# Editing an antibody Fv against a MafI family immunity protein

The target was a MafI family immunity protein from Burkholderiaceae: MTTLSNNDLIEANLLFVLNELEGQPEIAAYYSTTTLSYEEQMAQIREFIELAGEYGLAYEYIGGALESFPFRVSGAAAIKLLEVGLLMGFKSELDLDKRFDRR

The starting Fv was: VH: QVQLVQSGAEVKKPGSSVKVSCKASGYTSNKLSLSWVRQAPGQGLEYLGIIDIDGGRTNYNEKFKGRVTITADKSTSTAYMELSSLRSEDTAVYYCARLADYDGPGGRLESVWGQGTMVTVSS VL: DVVMTQSPLSLPVTLGQPASISCRSSQSLDAVFGLTLLYWFQQRPGQSPRRLIYKVSNLDSGVPDRFSGSGSGTDFTLKISRVEAEDVGVYYCMQQYRTPLTFGQGTKLEIK

Backbone model:
Amino acid sequence: MTTLSNNDLIEANLLFVLNELEGQPEIAAYYSTTTLSYEEQMAQIREFIELAGEYGLAYEYIGGALESFPFRVSGAAAIKLLEVGLLMGFKSELDLDKRFDRR
Amino acid sequence: QVQLVQSGAEVKKPGSSVKVSCKASGYTSNKLSLSWVRQAPGQGLEYLGIIDIDGGRTNYNEKFKGRVTITADKSTSTAYMELSSLRSEDTAVYYCARLADYDGPGGRLESVWGQGTMVTVSS
Amino acid sequence: DVVMTQSPLSLPVTLGQPASISCRSSQSLDAVFGLTLLYWFQQRPGQSPRRLIYKVSNLDSGVPDRFSGSGSGTDFTLKISRVEAEDVGVYYCMQQYRTPLTFGQGTKLEIK
């Protein structure tokens, strides 16, 4: 029997959310020229998920991006991100829940 | 409980290449990424690149791109670093490591380093 | 590349006394979101390095609480409140904010 880890579920959910953020290039205009650009940050988050296995960093960076910039978030993405927070035990779900609860 | 065991020391001539292995054991995650870092005698640490053993994806320090090749054998959980066109400046201890892993709500994975492989380049 | 500069490079300390190591980056490591990917490693004589601190101030498992990290922007500090004989070695800071990952040149802590 193949045992799927919580990491497989976490990775899939993070990539789902990241794919949606990557589809919003208009948000690049909100990024400062003195930090990572939108494209650089999307690439950094993808590297955390796909290459380095740093899911906690990816979750925190996605949450920070959502709080800092006016990304649109689908209901499916919001549920998947909440699920990641619950699976990982992070308290930061409160900040993301506040944003999503504004409907 | 993750352990990284590297191949033994090597003495090489300038212009040749060296391939160092790093076998991982004792891990329970189905995602394992290994970095390669070197340390010349009496010097600091220098990052070479990273590989995801299961997926085979790599990222290299641009300084070494073209001379370093990082590969993996998923079936043996072994990563390899090959450095070509060796020079005396490449004399160093080469480490494989998990530098900055963070694995879910079960806790952060401990950073783990191999024992190091001394590569000496001399004529 | 982000250049990481440590000071001092050599740090002789009397047993039981505090030690402080500075690490400065050539550009700010502050992300827009306040996360700072700055790490400290210890390399004891004849051993491989090990991570002590992740994300500026968080102690790794098994690291004694006499170690602490602080800082922001470009300036970071590792402190040992009371140096013990087992603390002899070389200490490195490392950044993960921009590729490639880069280390400071190291600070050799010795008991005088």

The site was mostly helical, mixing hydrophobic and aromatic target residues (F48, L51, L57, Y61) with glutamates (E40, E47, E50, E54, E60). Initially, the heavy chain covered the target's E50 to E54 stretch and reached its M88 and F90, while the light chain extended from target L36 across to the helix carrying Y61.

All structures and outcomes here were computed rather than measured, with binding predicted from modelled interfaces. Numbering is sequential along each chain, not by an antibody scheme.

## Heavy-chain Y102R and light-chain F33R

With heavy-chain Y102R and light-chain F33R in place, the target was predicted to be engaged far better than by the starting design. Heavy-chain Y102, in CDR-H3, had rested against target G56 and F90, whereas its replacement found no steady partner. Light-chain F33, in CDR-L1, had covered target Q41, Y61, G64 and A65, but the arginine only grazed S68.

Nearby, light-chain V32 left target F69 and gained Y61 and G64, and heavy-chain D103 met target F90. This repacking, or the added positive charge near an acidic surface, may have helped, though neither edit could be credited alone. Both were carried forward in the current lead.

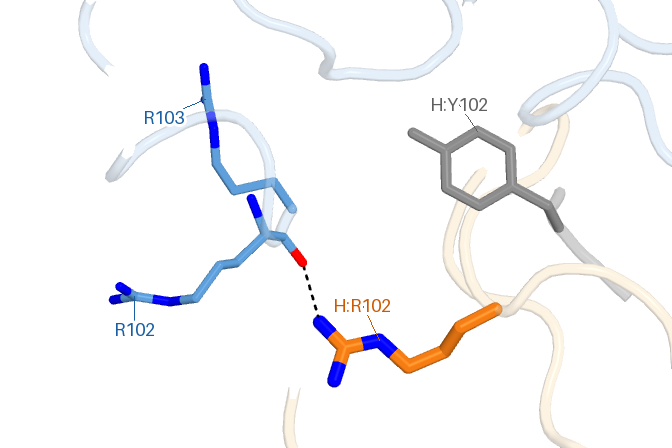
Heavy-chain Y102R near target R102 and R103, with the old binder laid onto the new pose, the old side chain gray, the new one orange and target residues blue. Dashes in these pictures mark polar contacts in a single prediction; a bond that most other predictions lack is treated as absent in the text.

## Heavy-chain L32F

The heavy-chain L32F variant fell far short of the current lead in predicted binding. This CDR-H1 leucine had no steady target contact, and the variant could not be placed reliably. Contacts did not explain the loss, although a bulkier ring might have disturbed the loop.

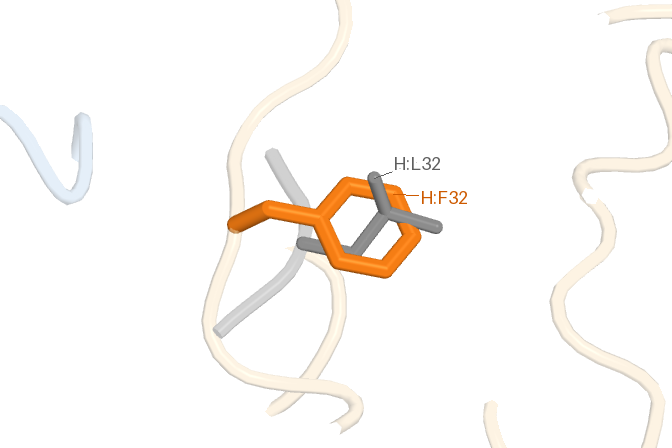
Heavy-chain L32F laid onto the earlier design's pose, with no target residue close enough to draw.

## Heavy-chain S33L

Modelling suggested that, upon heavy-chain S33L, the binder lost much of the current lead's affinity. The CDR-H1 serine had hydrogen-bonded to the backbone of target L51 and nestled against A52. No dependable pose emerged for leucine, which lacks the hydroxyl and probably needed more room so close to the target backbone.

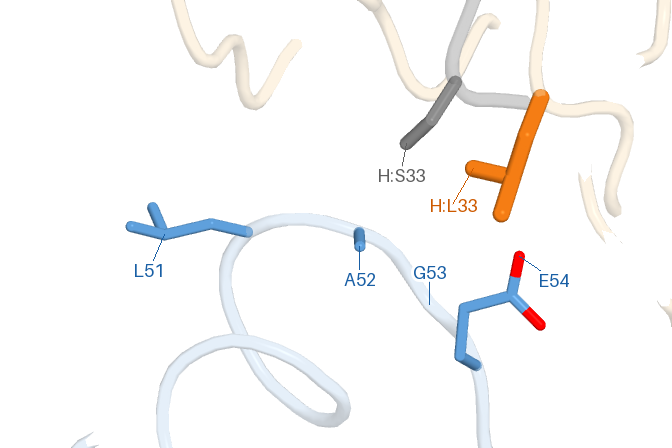
Heavy-chain S33L beside target L51, A52, G53 and E54.

## Light-chain V32N

Light-chain V32N left the binder less sticky toward the target than the current lead, according to the prediction. The CDR-L1 valine had lain across target Y61, G64 and A65, while asparagine kept only G64. Light-chain R33 picked up target G63 and G64, but a polar amide at position 32 seemed a poor match for this nonpolar patch of helix.

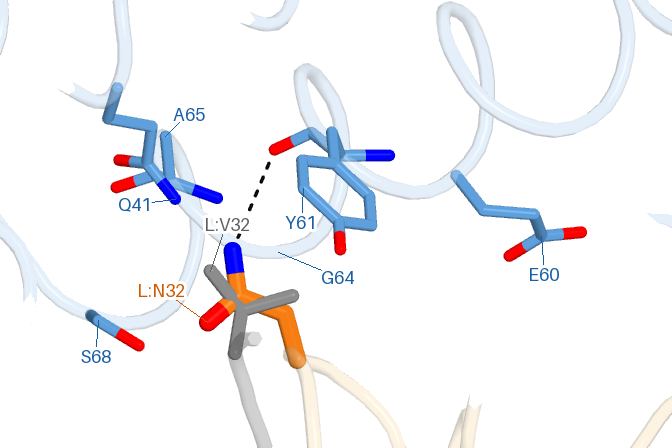
Light-chain V32N facing target Y61, G64, A65 and their neighbours.

## Heavy-chain A100P

Predicted binding after heavy-chain A100P was far worse than that of the current lead. The backbone of this CDR-H3 alanine had hydrogen-bonded to target E54. Proline made no lasting contact, and the pose shifted. Because proline lacks a backbone NH and restricts loop shape, it plausibly could not sustain that bond.

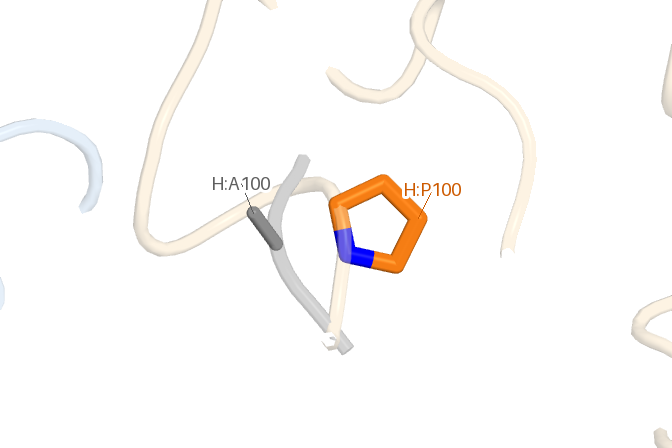
Heavy-chain A100P, with the old binder laid onto the new pose and no target residue near enough to draw.

## Light-chain L37Y and R98T

With light-chain L37Y and R98T in place, modelled engagement was far worse than for the current lead. In CDR-L1, L37 had sat against target F48 and L57; tyrosine kept L57 but traded F48 for E54. In CDR-L3, R98 had brushed target T35, L36, E40 and Q44, none of which threonine held. The Fv adopted a different pose, and the edits' effects could not be separated.

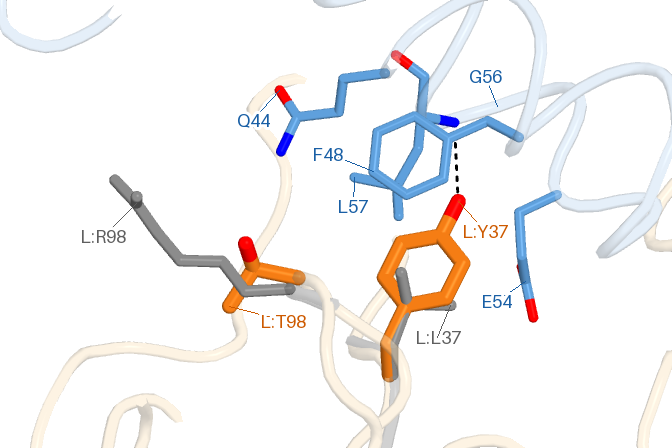
Light-chain L37Y and R98T with target Q44, F48, E54, G56 and L57, the old binder laid onto the new pose.

## Light-chain K55W

The light-chain K55W variant roughly matched the current lead in predicted binding. Tryptophan preserved this CDR-L2 position's contact with target L57 but gave up its salt bridge to E60. As the pose shifted, light-chain R33 formed its own bridge to target E60 and light-chain L37 reached target Y61, which may have compensated. The edit was not kept.

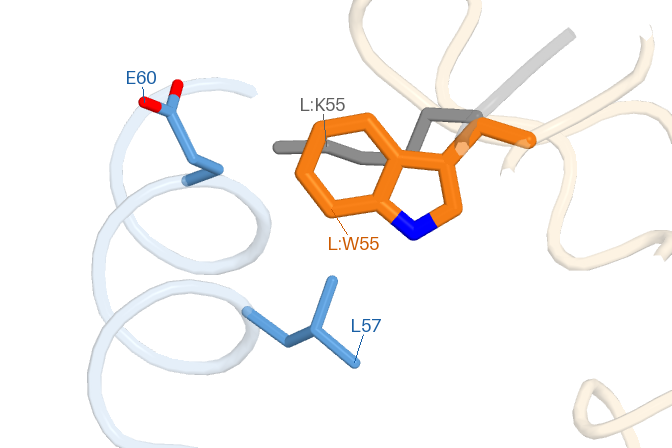
Light-chain K55W next to target L57 and E60.

## Light-chain L37M and R98H

Modelling suggested that light-chain L37M with R98H cost a great deal of affinity relative to the current lead. Methionine touched target E54 and L57 instead of F48 and L57, and histidine lost the arginine's faint contacts. The pose shifted, and heavy-chain S33 and I50 no longer leaned on target A52. Losing target F48 may have mattered, but again two edits were involved.

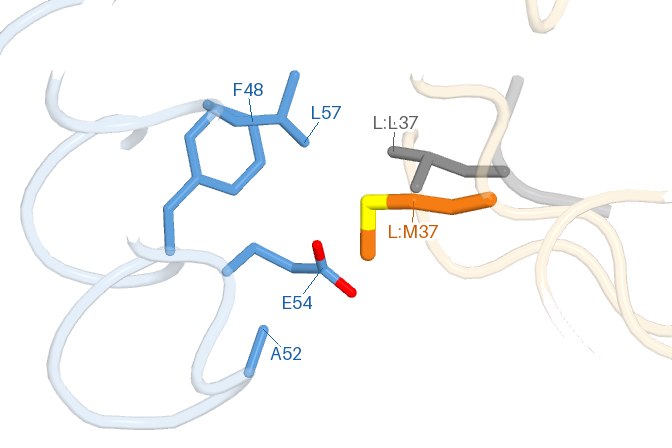
Light-chain L37M among target F48, A52, E54 and L57, with the old binder laid onto the new pose.

## Light-chain T99V

Light-chain T99V was predicted to make the binder far less sticky than the current lead. This CDR-L3 threonine had only skimmed target E47, yet the similarly sized valine left the Fv without a trustworthy pose. So faint a contact did not account for so large a loss.

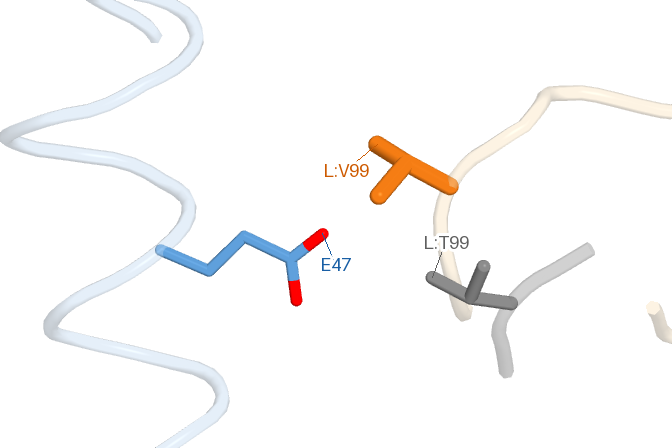
Light-chain T99V near target E47.

## Light-chain L37W

Computed binding after light-chain L37W was far worse than that of the current lead. Leucine had fitted against target F48 and L57, whereas the tryptophan variant had no reliable placement. Hydrophobicity alone was apparently insufficient: together with the tyrosine and methionine variants, this single edit suggested that leucine's compact, branched shape mattered.

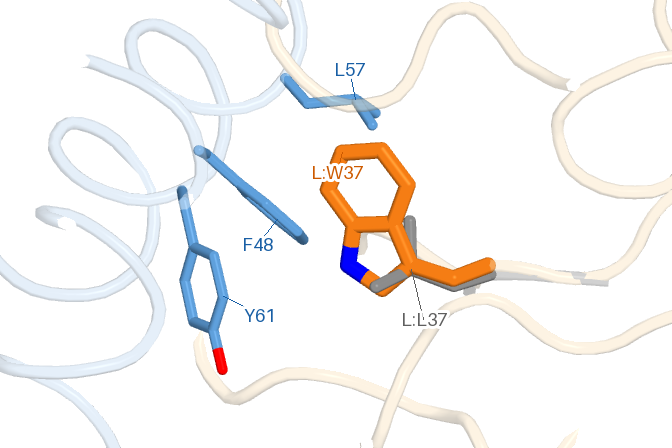
Light-chain L37W laid onto the earlier design's pose, with target F48, L57 and Y61.

## Light-chain Y97D

With light-chain Y97D in place, the target was predicted to be engaged far worse than by the current lead. This CDR-L3 position retained its backbone hydrogen bond to target Q44 and gained a hydrogen bond to Y61, but lost the tyrosine's contact with L36. The new bond probably could not repay the lost packing and the extra negative charge near an acidic target.

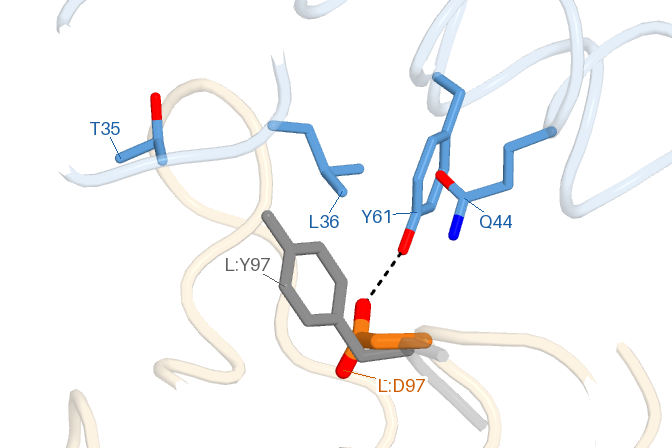
Light-chain Y97D with target T35, L36, Q44 and Y61.

## Heavy-chain R57Y and D103N

The variant with heavy-chain R57Y and D103N greatly underperformed the current lead in modelled binding. In CDR-H2, the arginine's salt bridge to target E50 gave way to a tyrosine resting on L51. In CDR-H3, the aspartate's contact with target F90 became a glancing one between asparagine and target G56. The missing bridge was a plausible cause, but neither edit was tested alone.

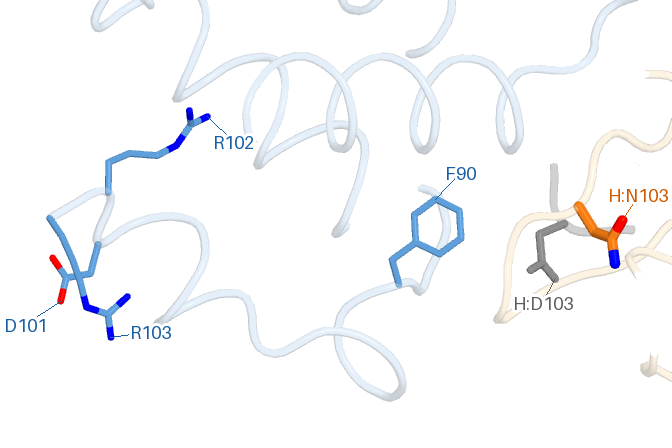
Heavy-chain D103N near target F90, D101, R102 and R103.

## Heavy-chain A100Y and light-chain Y97N

Modelling suggested that, upon heavy-chain A100Y and light-chain Y97N, the binder lost affinity relative to the current lead. Heavy-chain Y100 exchanged the backbone bond to target E54 for a hydrogen bond to E47 and packing against A52 and E54. Light-chain N97 kept its backbone bond to target Q44 but let go of L36. Both losses echoed earlier variants at these positions, and either might have outweighed the gains.

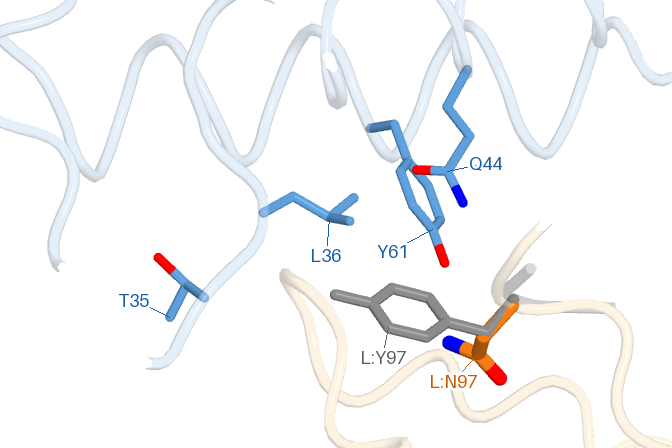
Light-chain Y97N beside target T35, L36, Q44 and Y61.

## Heavy-chain S29F and R102Q

Heavy-chain S29F and R102Q together rendered the modelled binder much less sticky than the current lead. S29, in CDR-H1, had only just reached target N7, and heavy-chain R102 had no steady partner. The variant yielded no credible pose, so contacts could not show whether added bulk, lost charge or something else was responsible.

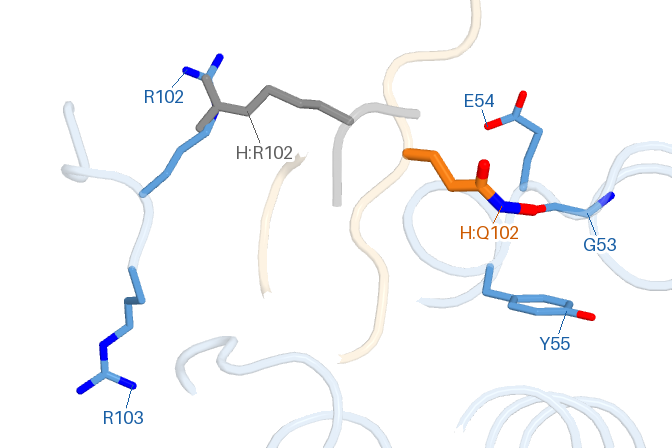
Heavy-chain R102Q with target G53, E54, Y55, R102 and R103.

## Light-chain T99F

Predicted binding after light-chain T99F was better than that of the current lead. Like threonine, phenylalanine merely grazed target E47. Elsewhere, heavy-chain N59 gained a hydrogen bond to target E47, and heavy-chain D103 lost target F90. The benefit may have been indirect, and the valine result argued against simple hydrophobicity. T99F joined heavy-chain Y102R and light-chain F33R in the current lead.

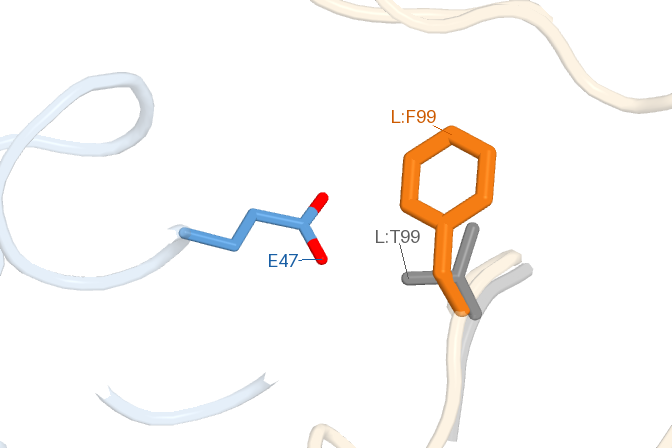
Light-chain T99F near target E47.

## Light-chain V32N on the T99F background

With light-chain V32N in place, computed engagement was far worse than for the updated current lead. Asparagine hydrogen-bonded to the backbone of target Y61 and still touched G64, but the valine's packing against Y61 and A65 disappeared. Losses on both backgrounds suggested that this patch preferred a nonpolar partner even when a hydrogen bond was available.

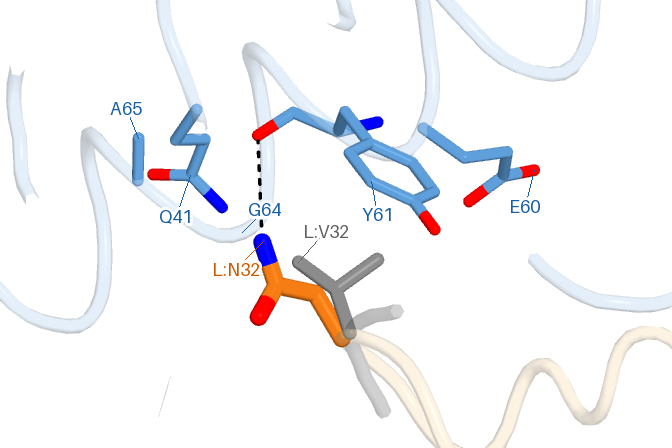
Light-chain V32N with target Q41, E60, Y61, G64 and A65.

## Heavy-chain I53L and light-chain R98F

The variant combining heavy-chain I53L and light-chain R98F trailed far behind the current lead in predicted binding. Neither residue at heavy-chain position 53, in CDR-H2, held a steady target contact. In the current lead, light-chain R98 lay against target L36 and formed a salt bridge with E40; phenylalanine met only T35. The links from light-chain K55 to target E60 and light-chain Q96 to target E54 also broke, suggesting a wider polar disruption.

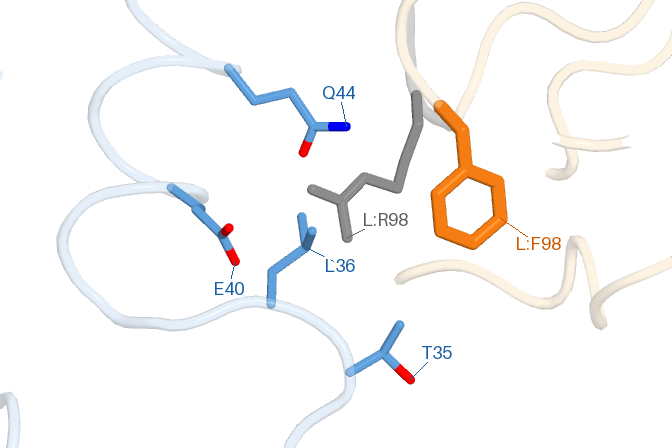
Light-chain R98F among target T35, L36, E40 and Q44.

## Light-chain R98F

Modelling suggested that light-chain R98F alone sharply reduced affinity relative to the current lead. The ring contacted target T35 and L36 but could not replace the bridge to E40, and light-chain K55 and Q96 again lost their polar links. R98F was thus sufficient for a large predicted loss without heavy-chain I53L, probably because charge pairing helped position the light chain.

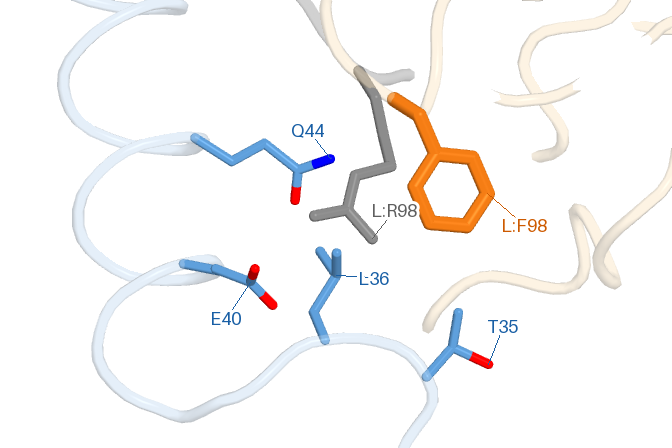
Light-chain R98F beside target T35, L36, E40 and Q44.

## The resulting design

The best design overall carried heavy-chain Y102R with light-chain F33R and T99F: VH: QVQLVQSGAEVKKPGSSVKVSCKASGYTSNKLSLSWVRQAPGQGLEYLGIIDIDGGRTNYNEKFKGRVTITADKSTSTAYMELSSLRSEDTAVYYCARLADRDGPGGRLESVWGQGTMVTVSS VL: DVVMTQSPLSLPVTLGQPASISCRSSQSLDAVRGLTLLYWFQQRPGQSPRRLIYKVSNLDSGVPDRFSGSGSGTDFTLKISRVEAEDVGVYYCMQQYRFPLTFGQGTKLEIK

Its predicted binding was far better than that of the starting Fv, although the interface was modelled with only moderate confidence. In this complex, light-chain R33 formed a salt bridge with target E67.

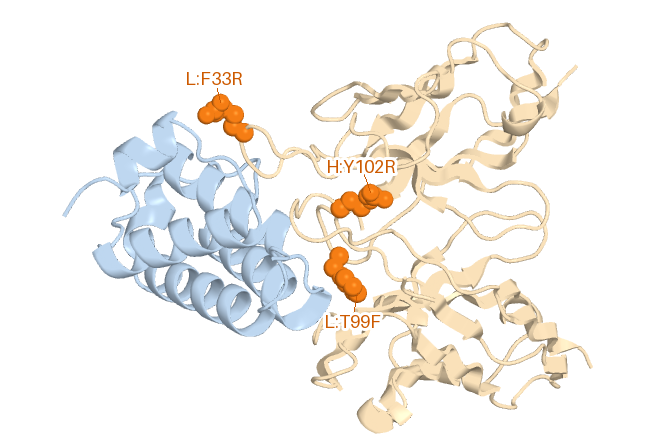
The whole final complex, with the target pale blue, the binder pale orange and side chains that differ from the start as orange spheres.

## What this target wants from a binder

The predictions favored closely fitting nonpolar side chains on the light chain: V32 on target Y61, G64 and A65, L37 on target F48 and L57, and the Y97 ring on target L36. Around these, they favored basic residues facing glutamates, most clearly light-chain R98 at target E40, and more tentatively light-chain R33 at target E67 and heavy-chain R57 at target E50. Light-chain K55 was replaceable in a variant where R33 took over its bridge to target E60.

Near target L51 to E54, the models preferred small heavy-chain residues able to hydrogen-bond, as with S33 and the backbone of A100. They also favored light-chain F99 and, as part of a pair, heavy-chain R102, though direct contacts explained neither.

The predictions argued against polar replacements at light-chain 32 and 97, uncharged ones at light-chain 98, valine at light-chain 99, proline at heavy-chain 100, and extra bulk at heavy-chain 32 and 33 or light-chain 37.